# Mutations in a minibinder designed against SecB

The target was the preprotein translocase subunit SecB from Fibrobacteraceae.

Target sequence: MKEKFKELLGLLQLADIRFMESHEAVVFYPEELEKGEQAEVKTGQAFANEDPAVNNGNLLFRIKYEINFAVRGKDYFKTQYVIAVIFTTSDLEKSLELLKDEKLKEVFIRQQLNRTLWTVLRGTVLDAFNRHSLKPLPLPWLM

Starting binder: MKIELWKEGDGEEQFIAIKFSVEDYPGYAEALSLFLGMRRDEFDELLELYERIKDKLSDDEAAEKLLEKMRELRERSEREFEEDS

The two are predicted to dock like this:
Amino acid sequence: MKEKFKELLGLLQLADIRFMESHEAVVFYPEELEKGEQAEVKTGQAFANEDPAVNNGNLLFRIKYEINFAVRGKDYFKTQYVIAVIFTTSDLEKSLELLKDEKLKEVFIRQQLNRTLWTVLRGTVLDAFNRHSLKPLPLPWLM
Amino acid sequence: MKIELWKEGDGEEQFIAIKFSVEDYPGYAEALSLFLGMRRDEFDELLELYERIKDKLSDDEAAEKLLEKMRELRERSEREFEEDS
Repeated sequence: MKEKFKELLGLLQLADIRFMESHEAVVFYPEELEKGEQAEVKTGQAFANEDPAVNNGNLLFRIKYEINFAVRGKDYFKTQYVIAVIFTTSDLEKSLELLKDEKLKEVFIRQQLNRTLWTVLRGTVLDAFNRHSLKPLPLPWLM
Repeated sequence: MKIELWKEGDGEEQFIAIKFSVEDYPGYAEALSLFLGMRRDEFDELLELYERIKDKLSDDEAAEKLLEKMRELRERSEREFEEDS
């Protein structure tokens, strides 16, 4: 496992992150939360089972994220993003062979993609709050 | 602060969820920050802890233990990333 993972990392280089779809909907404009009130955040994440796709010799992974915000038991802002992550490879055939190992693929996606993508998504969601005239929660992800 | 955790949905369309009181910044802000990058397998470990302690500890004590666990999970994930980089 560790040797295969290092071999895969040696072949791949992150080339691009593209937002394929962005959906943002305000359900209602909540009043400011008072002390003691609760906020809810729900996240969903899905990876395409047939990943990676091959596109012009590069590897493409597609990830769908949903991030929904609620107060008082009711969703008020719903977001959904479909993101394509593109890698170049120095050996396409070997990369595809290694990625047939579903355990290795899962580790690669979870460890290499998740934190990088969340950095991008954090900024995207903050911008979405601003674009929709929602008062941002005091979100630590900006600090 | 009170923290509640649950899952919604089935299979790969499953949502992980957190609900928290907003009364003590930066406490709730830390919980949100640690939640937003959490993998499903990490959330499963956290949820298991939550279910064990939610009826046995005060809200504040439970939140403290949950935040401690969330920090441990983040640190573990960071060590794994460094080892694999």

All structures and outcomes here are computed predictions, untested by experiment.

## p.Phe15Leu

Binder Phe15, on strand 2, lay against target Lys42, Thr43, Gly44 and Glu66. The mutation to leucine tightened the predicted grip, and this variant became the reference, the best design so far and the basis for further mutation. Leu15 kept all those contacts except Gly44, suggesting that a smaller aliphatic group suited this surface better than a ring.

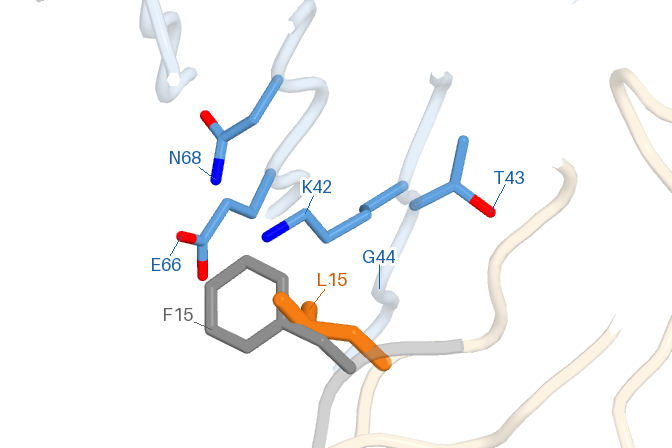
The p.Phe15Leu site, with the old side chain gray, the new one orange, and target Lys42, Thr43, Gly44, Glu66 and Asn68 blue. These views use one predicted model apiece and draw its polar contacts as dashes; the text goes by what most predictions agree on, which may be fewer bonds.

## p.Ser21Gly

Ser21, in a binder loop, touched target Gly36. According to the model, glycine here left binding about the same, and the reference stood. The binder adopted a different pose, with Gly21 grazing target Gln38, Ala39 and Glu40, so the serine contact seemed dispensable.

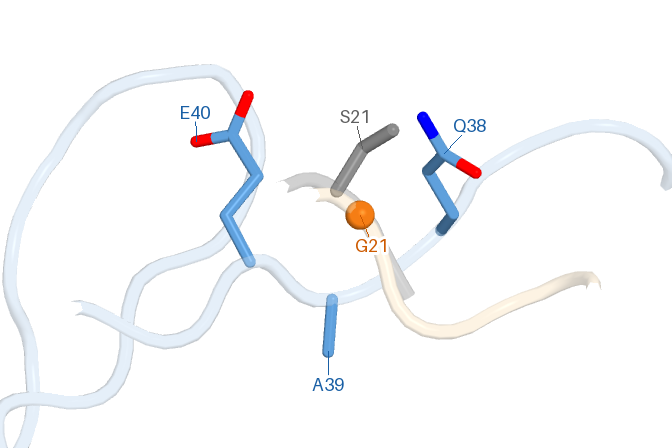
The p.Ser21Gly site near target Gln38, Ala39 and Glu40, with the old binder overlaid on the new pose.

## p.Phe81Thr

Binder Phe81, on helix 3, rested on target Arg115. The threonine variant was predicted to roughly match the reference and was not kept. Thr81 hydrogen-bonded to the backbone of target Gln111, perhaps offsetting the lost packing.

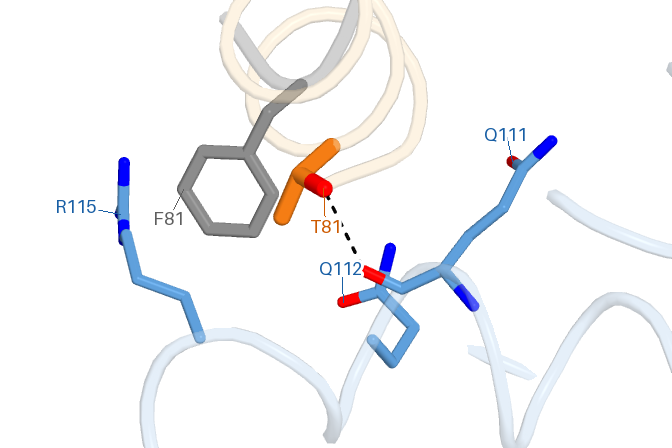
The p.Phe81Thr site with target Gln111, Gln112 and Arg115.

## p.Ile18Arg

Binder Ile18, on strand 2, shared a backbone hydrogen bond with target Val41. Arginine greatly loosened the predicted grip and was discarded. No reliable binding arrangement emerged. Exchanging a strand-favoring hydrophobic residue for a long, charged one may have disrupted the pairing of the strands.

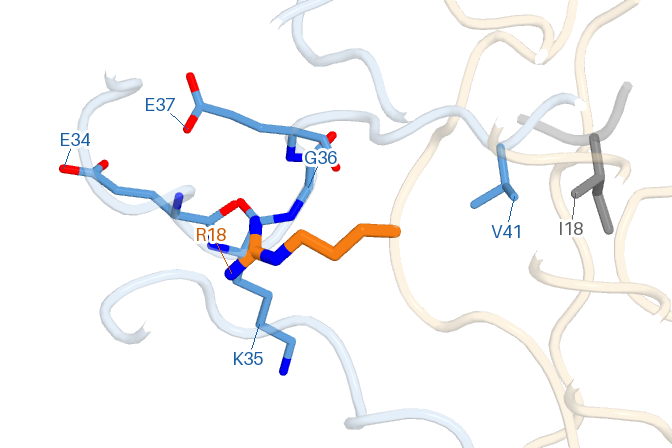
The p.Ile18Arg variant overlaid on the earlier pose, near target Glu34, Lys35, Gly36, Glu37 and Val41.

## p.Lys19Gly

Next along the binder strand, Lys19 lay against target Gln38 and Glu40. In the model, glycine sharply decreased binding, and it was dropped. The binder could not be placed with confidence. Glycine probably cost both side-chain packing and the backbone stiffness that helps strands pair.

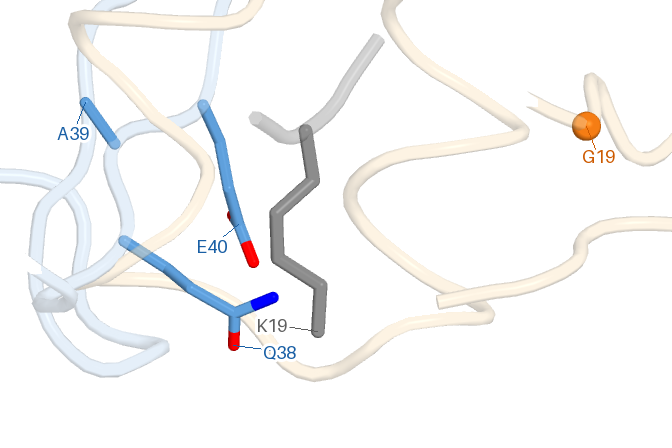
The p.Lys19Gly variant overlaid on the earlier pose, beside target Gln38, Ala39 and Glu40.

## p.Tyr25Ser

Binder Tyr25, on helix 1, only brushed target Pro140. The serine variant was predicted to be about level with the reference, which stayed. Ser25 made no consistent target contact, and the ring had apparently contributed little in this pose.

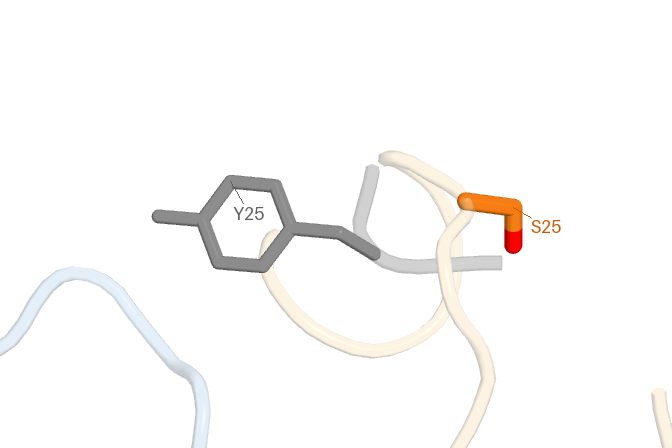
The p.Tyr25Ser site, with the old binder overlaid on the new pose and no target residue near enough to draw.

## p.Gln14Leu

Binder Gln14, on strand 2, scarcely reached target Thr43 and Gly44. Leucine tightened the predicted grip and joined Leu15 in the reference. The pose shifted, and Leu14 formed a backbone hydrogen bond with target Gln45. Binder Glu13 gained packing against target Gly44, while binder Trp6 left target Glu40 and binder Glu8 lost its salt bridge to target Lys42. Since the new bond joined backbones, leucine probably acted indirectly, favoring a pose with longer strand pairing.

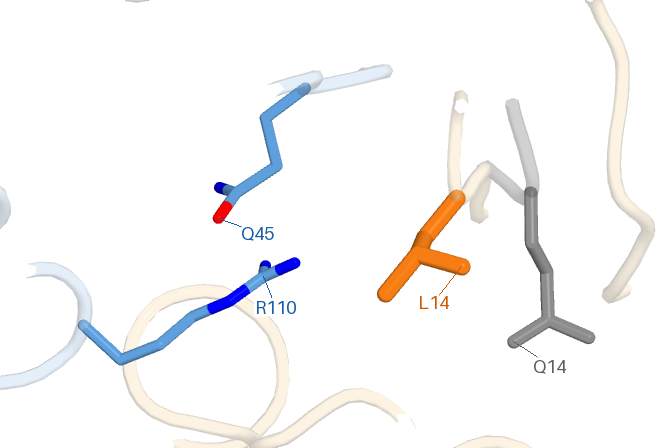
The p.Gln14Leu site with target Gln45 and Arg110.

## p.Leu14Ile

Binder Leu14 now paired with the backbone of target Gln45. According to the model, isoleucine left binding essentially unaffected, so leucine remained. Ile14 preserved the bond and also touched target Arg110, suggesting that either aliphatic residue could support the pairing.

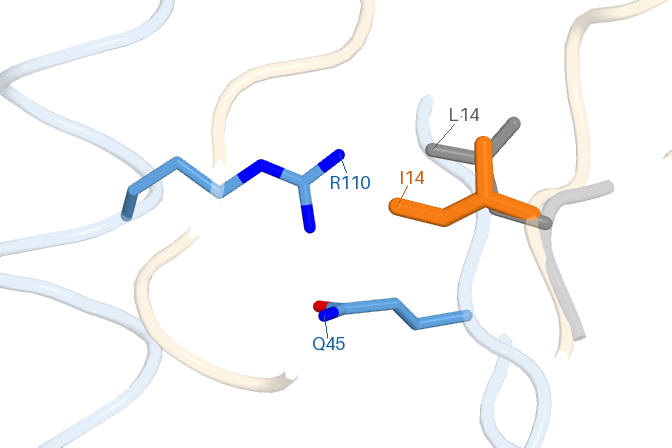
The p.Leu14Ile site with target Gln45 and Arg110.

## p.Asp84Leu

Asp84, in the binder's tail, touched target Met1 and shared a backbone hydrogen bond with it. The leucine variant roughly equalled the reference in predicted binding and was not adopted. Leu84 lay against target Lys2 and Phe5 instead, apparently an even trade amid other contact changes.

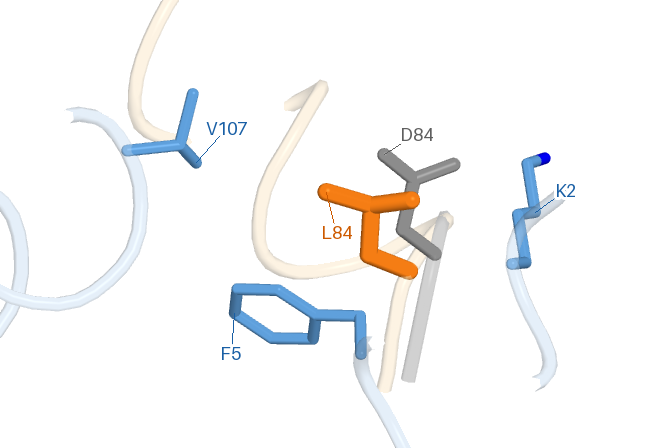
The p.Asp84Leu site near target Lys2, Phe5 and Val107, with the old binder overlaid on the new pose.

## p.Leu32Lys

Binder Leu32, on helix 1, nestled against target Thr43, Trp118 and Pro140. Lysine made the predicted grip far looser and was rejected. Lys32 merely skimmed target Pro140 and Trp141, and binder Tyr28 and Ala29 also lost their packing against that proline. This largely nonpolar patch probably could not accommodate a charge.

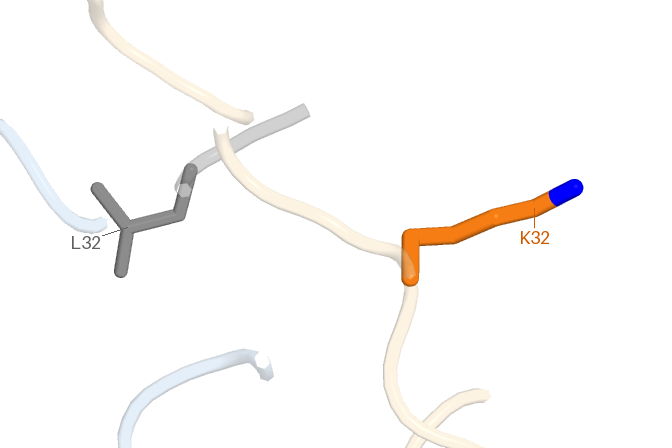
The p.Leu32Lys site, with the old binder overlaid on the new pose and no target residue near enough to draw.

## p.Leu14Ser

Binder Leu14, the backbone partner of target Gln45, was changed to serine. Modelled binding decreased, and leucine was retained. Ser14 had no stable target contact, and the pose shifted, restoring the earlier contacts of binder Trp6 and Glu8. With glutamine and serine both poorer than leucine, and isoleucine comparable to it, the longer pairing seemed to need a sizeable hydrophobic residue.

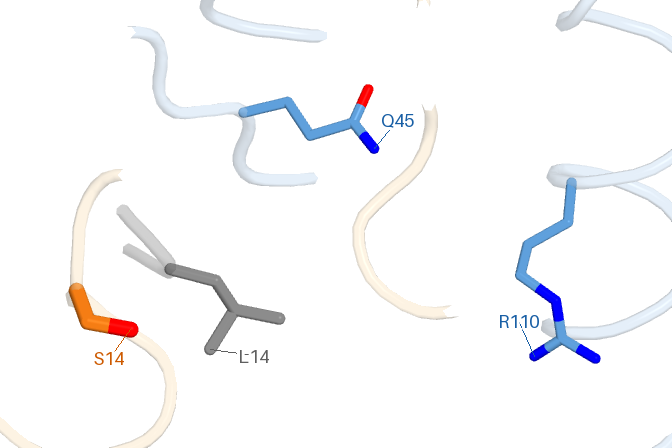
The p.Leu14Ser site with target Gln45 and Arg110.

## p.Gly37Asp

Binder Gly37, on helix 1, made only glancing contact with target Arg110, Gln111 and Asn114. The aspartate variant was predicted to outperform the reference and replaced it, keeping Leu14 and Leu15. Asp37 formed a salt bridge with target Arg115, while binder Tyr25 and Arg74 gained hydrogen bonds to the backbones of target Pro138 and Met143, respectively. An acidic group likely suited this arginine-bearing stretch of target helix.

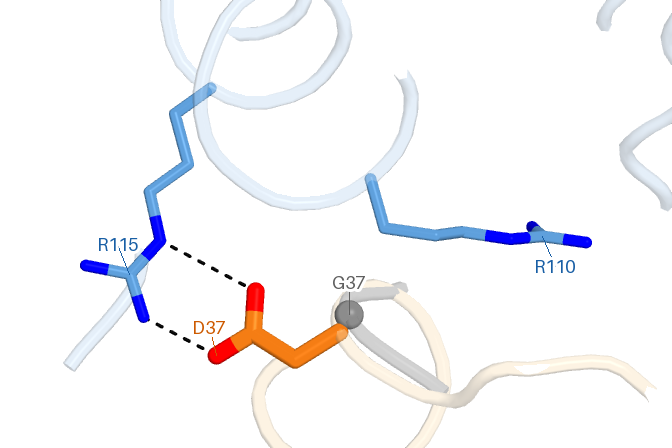
The p.Gly37Asp site with target Arg110 and Arg115.

## p.Leu36Phe

Binder Leu36, on helix 1, touched target Trp118 and Leu142, and its backbone hydrogen-bonded to target Asn114. Phenylalanine loosened the predicted grip and was not kept. Phe36 retained those contacts and added target Thr43, Gln45 and Tyr65, but binder Tyr25 lost its bond to target Pro138. The ring may have crowded the site, so that more contact meant a poorer fit.

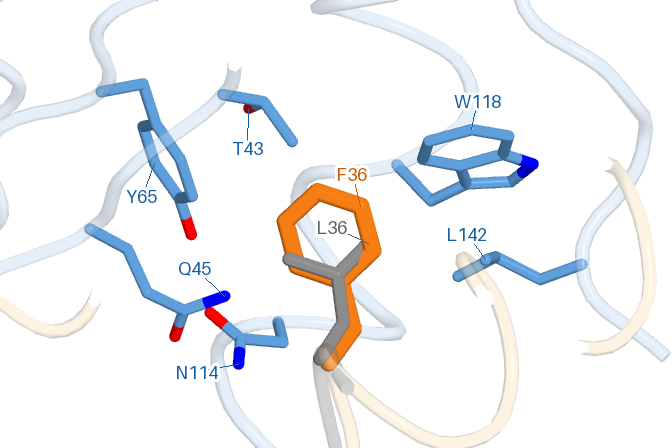
The p.Leu36Phe site with target Thr43, Gln45, Tyr65, Asn114, Trp118 and Leu142.

## p.Arg39Lys

Arg39, in a binder loop, leaned on target Glu106 and the like-charged Lys103. In the model, lysine made little difference to binding, and arginine stayed. Lys39 touched only target Glu106, so reduced repulsion may have balanced reduced packing.

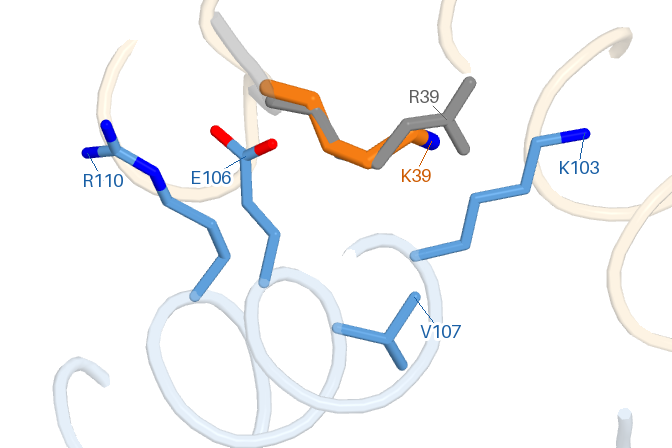
The p.Arg39Lys site with target Lys103, Glu106, Val107 and Arg110.

## p.Leu15Met

In the current pose, binder Leu15 on strand 2 rested on target Gly44. The methionine variant was predicted to roughly match the reference and was set aside. Met15 also reached target Thr43, but either nonaromatic, hydrophobic side chain appeared adequate.

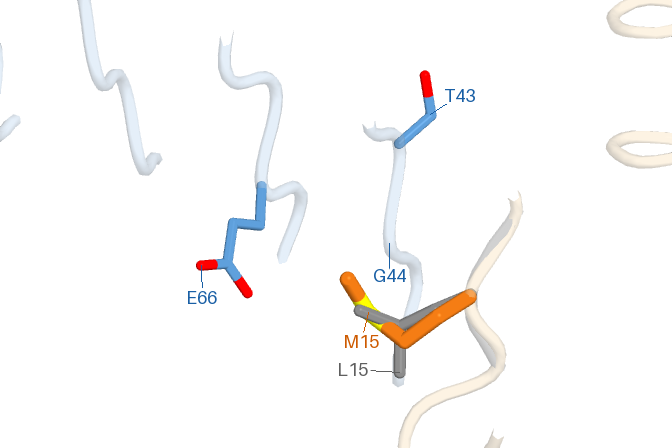
The p.Leu15Met site with target Thr43, Gly44 and Glu66.

## p.Phe20Val

Binder Phe20, on strand 2, paired with the backbone of target Ala39 and lay against target Val41. Valine loosened the predicted grip and was dropped. Val20 kept the backbone bond but lost the packing, probably because it was too short to reach.

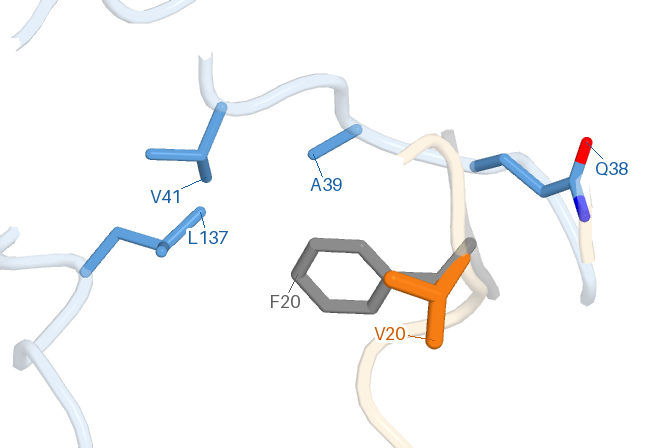
The p.Phe20Val site with target Gln38, Ala39, Val41 and Leu137.

## p.Met1Gly

The binder's N-terminal Met1 only grazed target Gln38. According to the model, glycine decreased binding, so methionine stayed. Gly1 grazed the same residue, and the contacts did not explain the result.

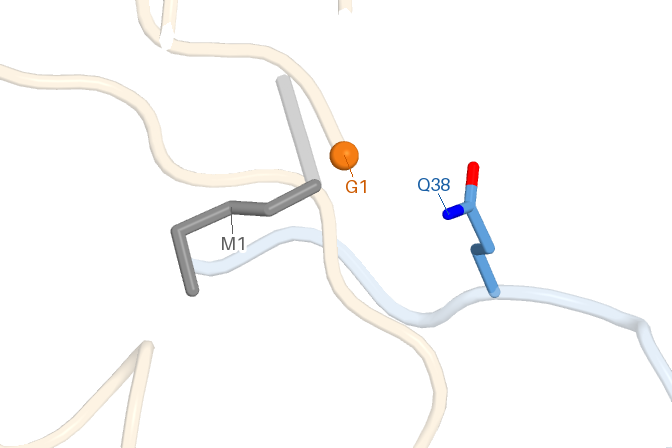
The p.Met1Gly site with target Gln38.

## p.Phe81Met

Binder Phe81, on helix 3, now sat against target Met1, Lys2, Phe5 and Val107, sharing a backbone hydrogen bond with that lysine. The methionine variant was predicted to be on a par with the reference, which stood. Met81 kept all but the Val107 contact, suggesting that the ring was not essential.

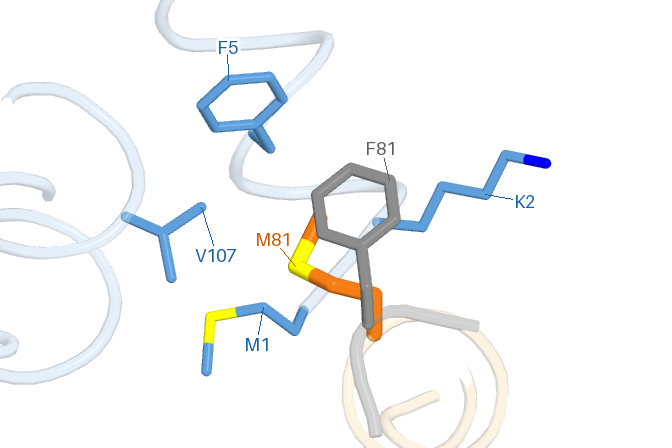
The p.Phe81Met site with target Met1, Lys2, Phe5 and Val107.

## p.Glu13Gln

Binder Glu13, on strand 2, touched target Gly44 and Ala46 and formed a salt bridge with target Lys64, close to the like-charged Glu66. Glutamine left the predicted grip much as it was and was not adopted. Gln13 kept the packing and hydrogen-bonded to target Glu66, so the new bond and relief from repulsion perhaps compensated for the lost salt bridge.

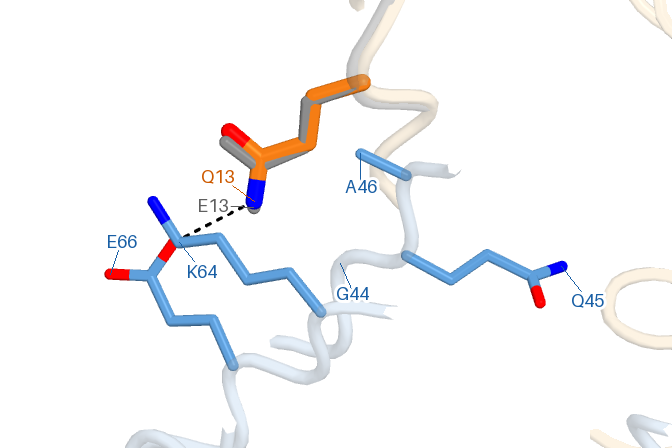
The p.Glu13Gln site with target Gly44, Gln45, Ala46, Lys64 and Glu66.

## The final design and what the predictions favor

The best design combined p.Phe15Leu, p.Gln14Leu and p.Gly37Asp. It was predicted to bind far better than the starting binder, with a confidently modelled interface.

Final binder: MKIELWKEGDGEELLIAIKFSVEDYPGYAEALSLFLDMRRDEFDELLELYERIKDKLSDDEAAEKLLEKMRELRERSEREFEEDS

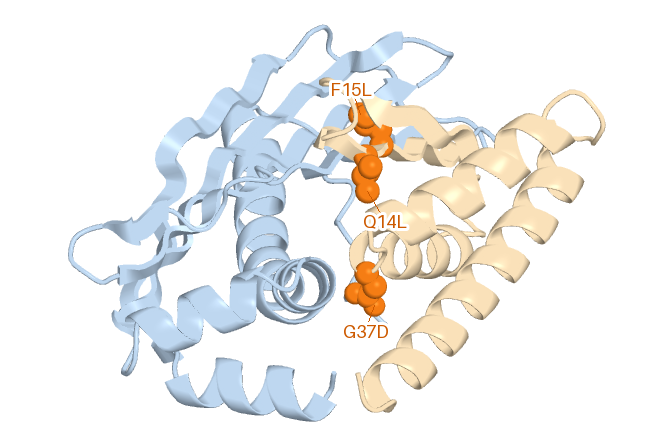
The final complex, with the target pale blue, the binder pale orange and side chains that differ from the start as orange spheres.

The predictions favored a binder strand paired along the target strand from Ala39 to Gln45, through the backbones of binder residues 14, 16, 18 and 20. Side chains still mattered there: leucine or isoleucine served at 14, leucine or methionine at 15, isoleucine at 18, lysine at 19 and phenylalanine at 20. On binder helix 1, they favored leucines at 32 and 36 against the nonpolar patch of target Trp118, Pro140 and Leu142, and aspartate at 37 facing target Arg115.

Binder positions 13, 21, 25, 39, 81 and 84 tolerated the mutations tried, although Tyr25 was varied before it gained its final contacts. The predictions argued against glutamine or serine at 14, arginine at 18, glycine at 19, a shortened side chain at 20, a charge at 32, a bulky ring at 36 and, for unclear reasons, glycine at 1.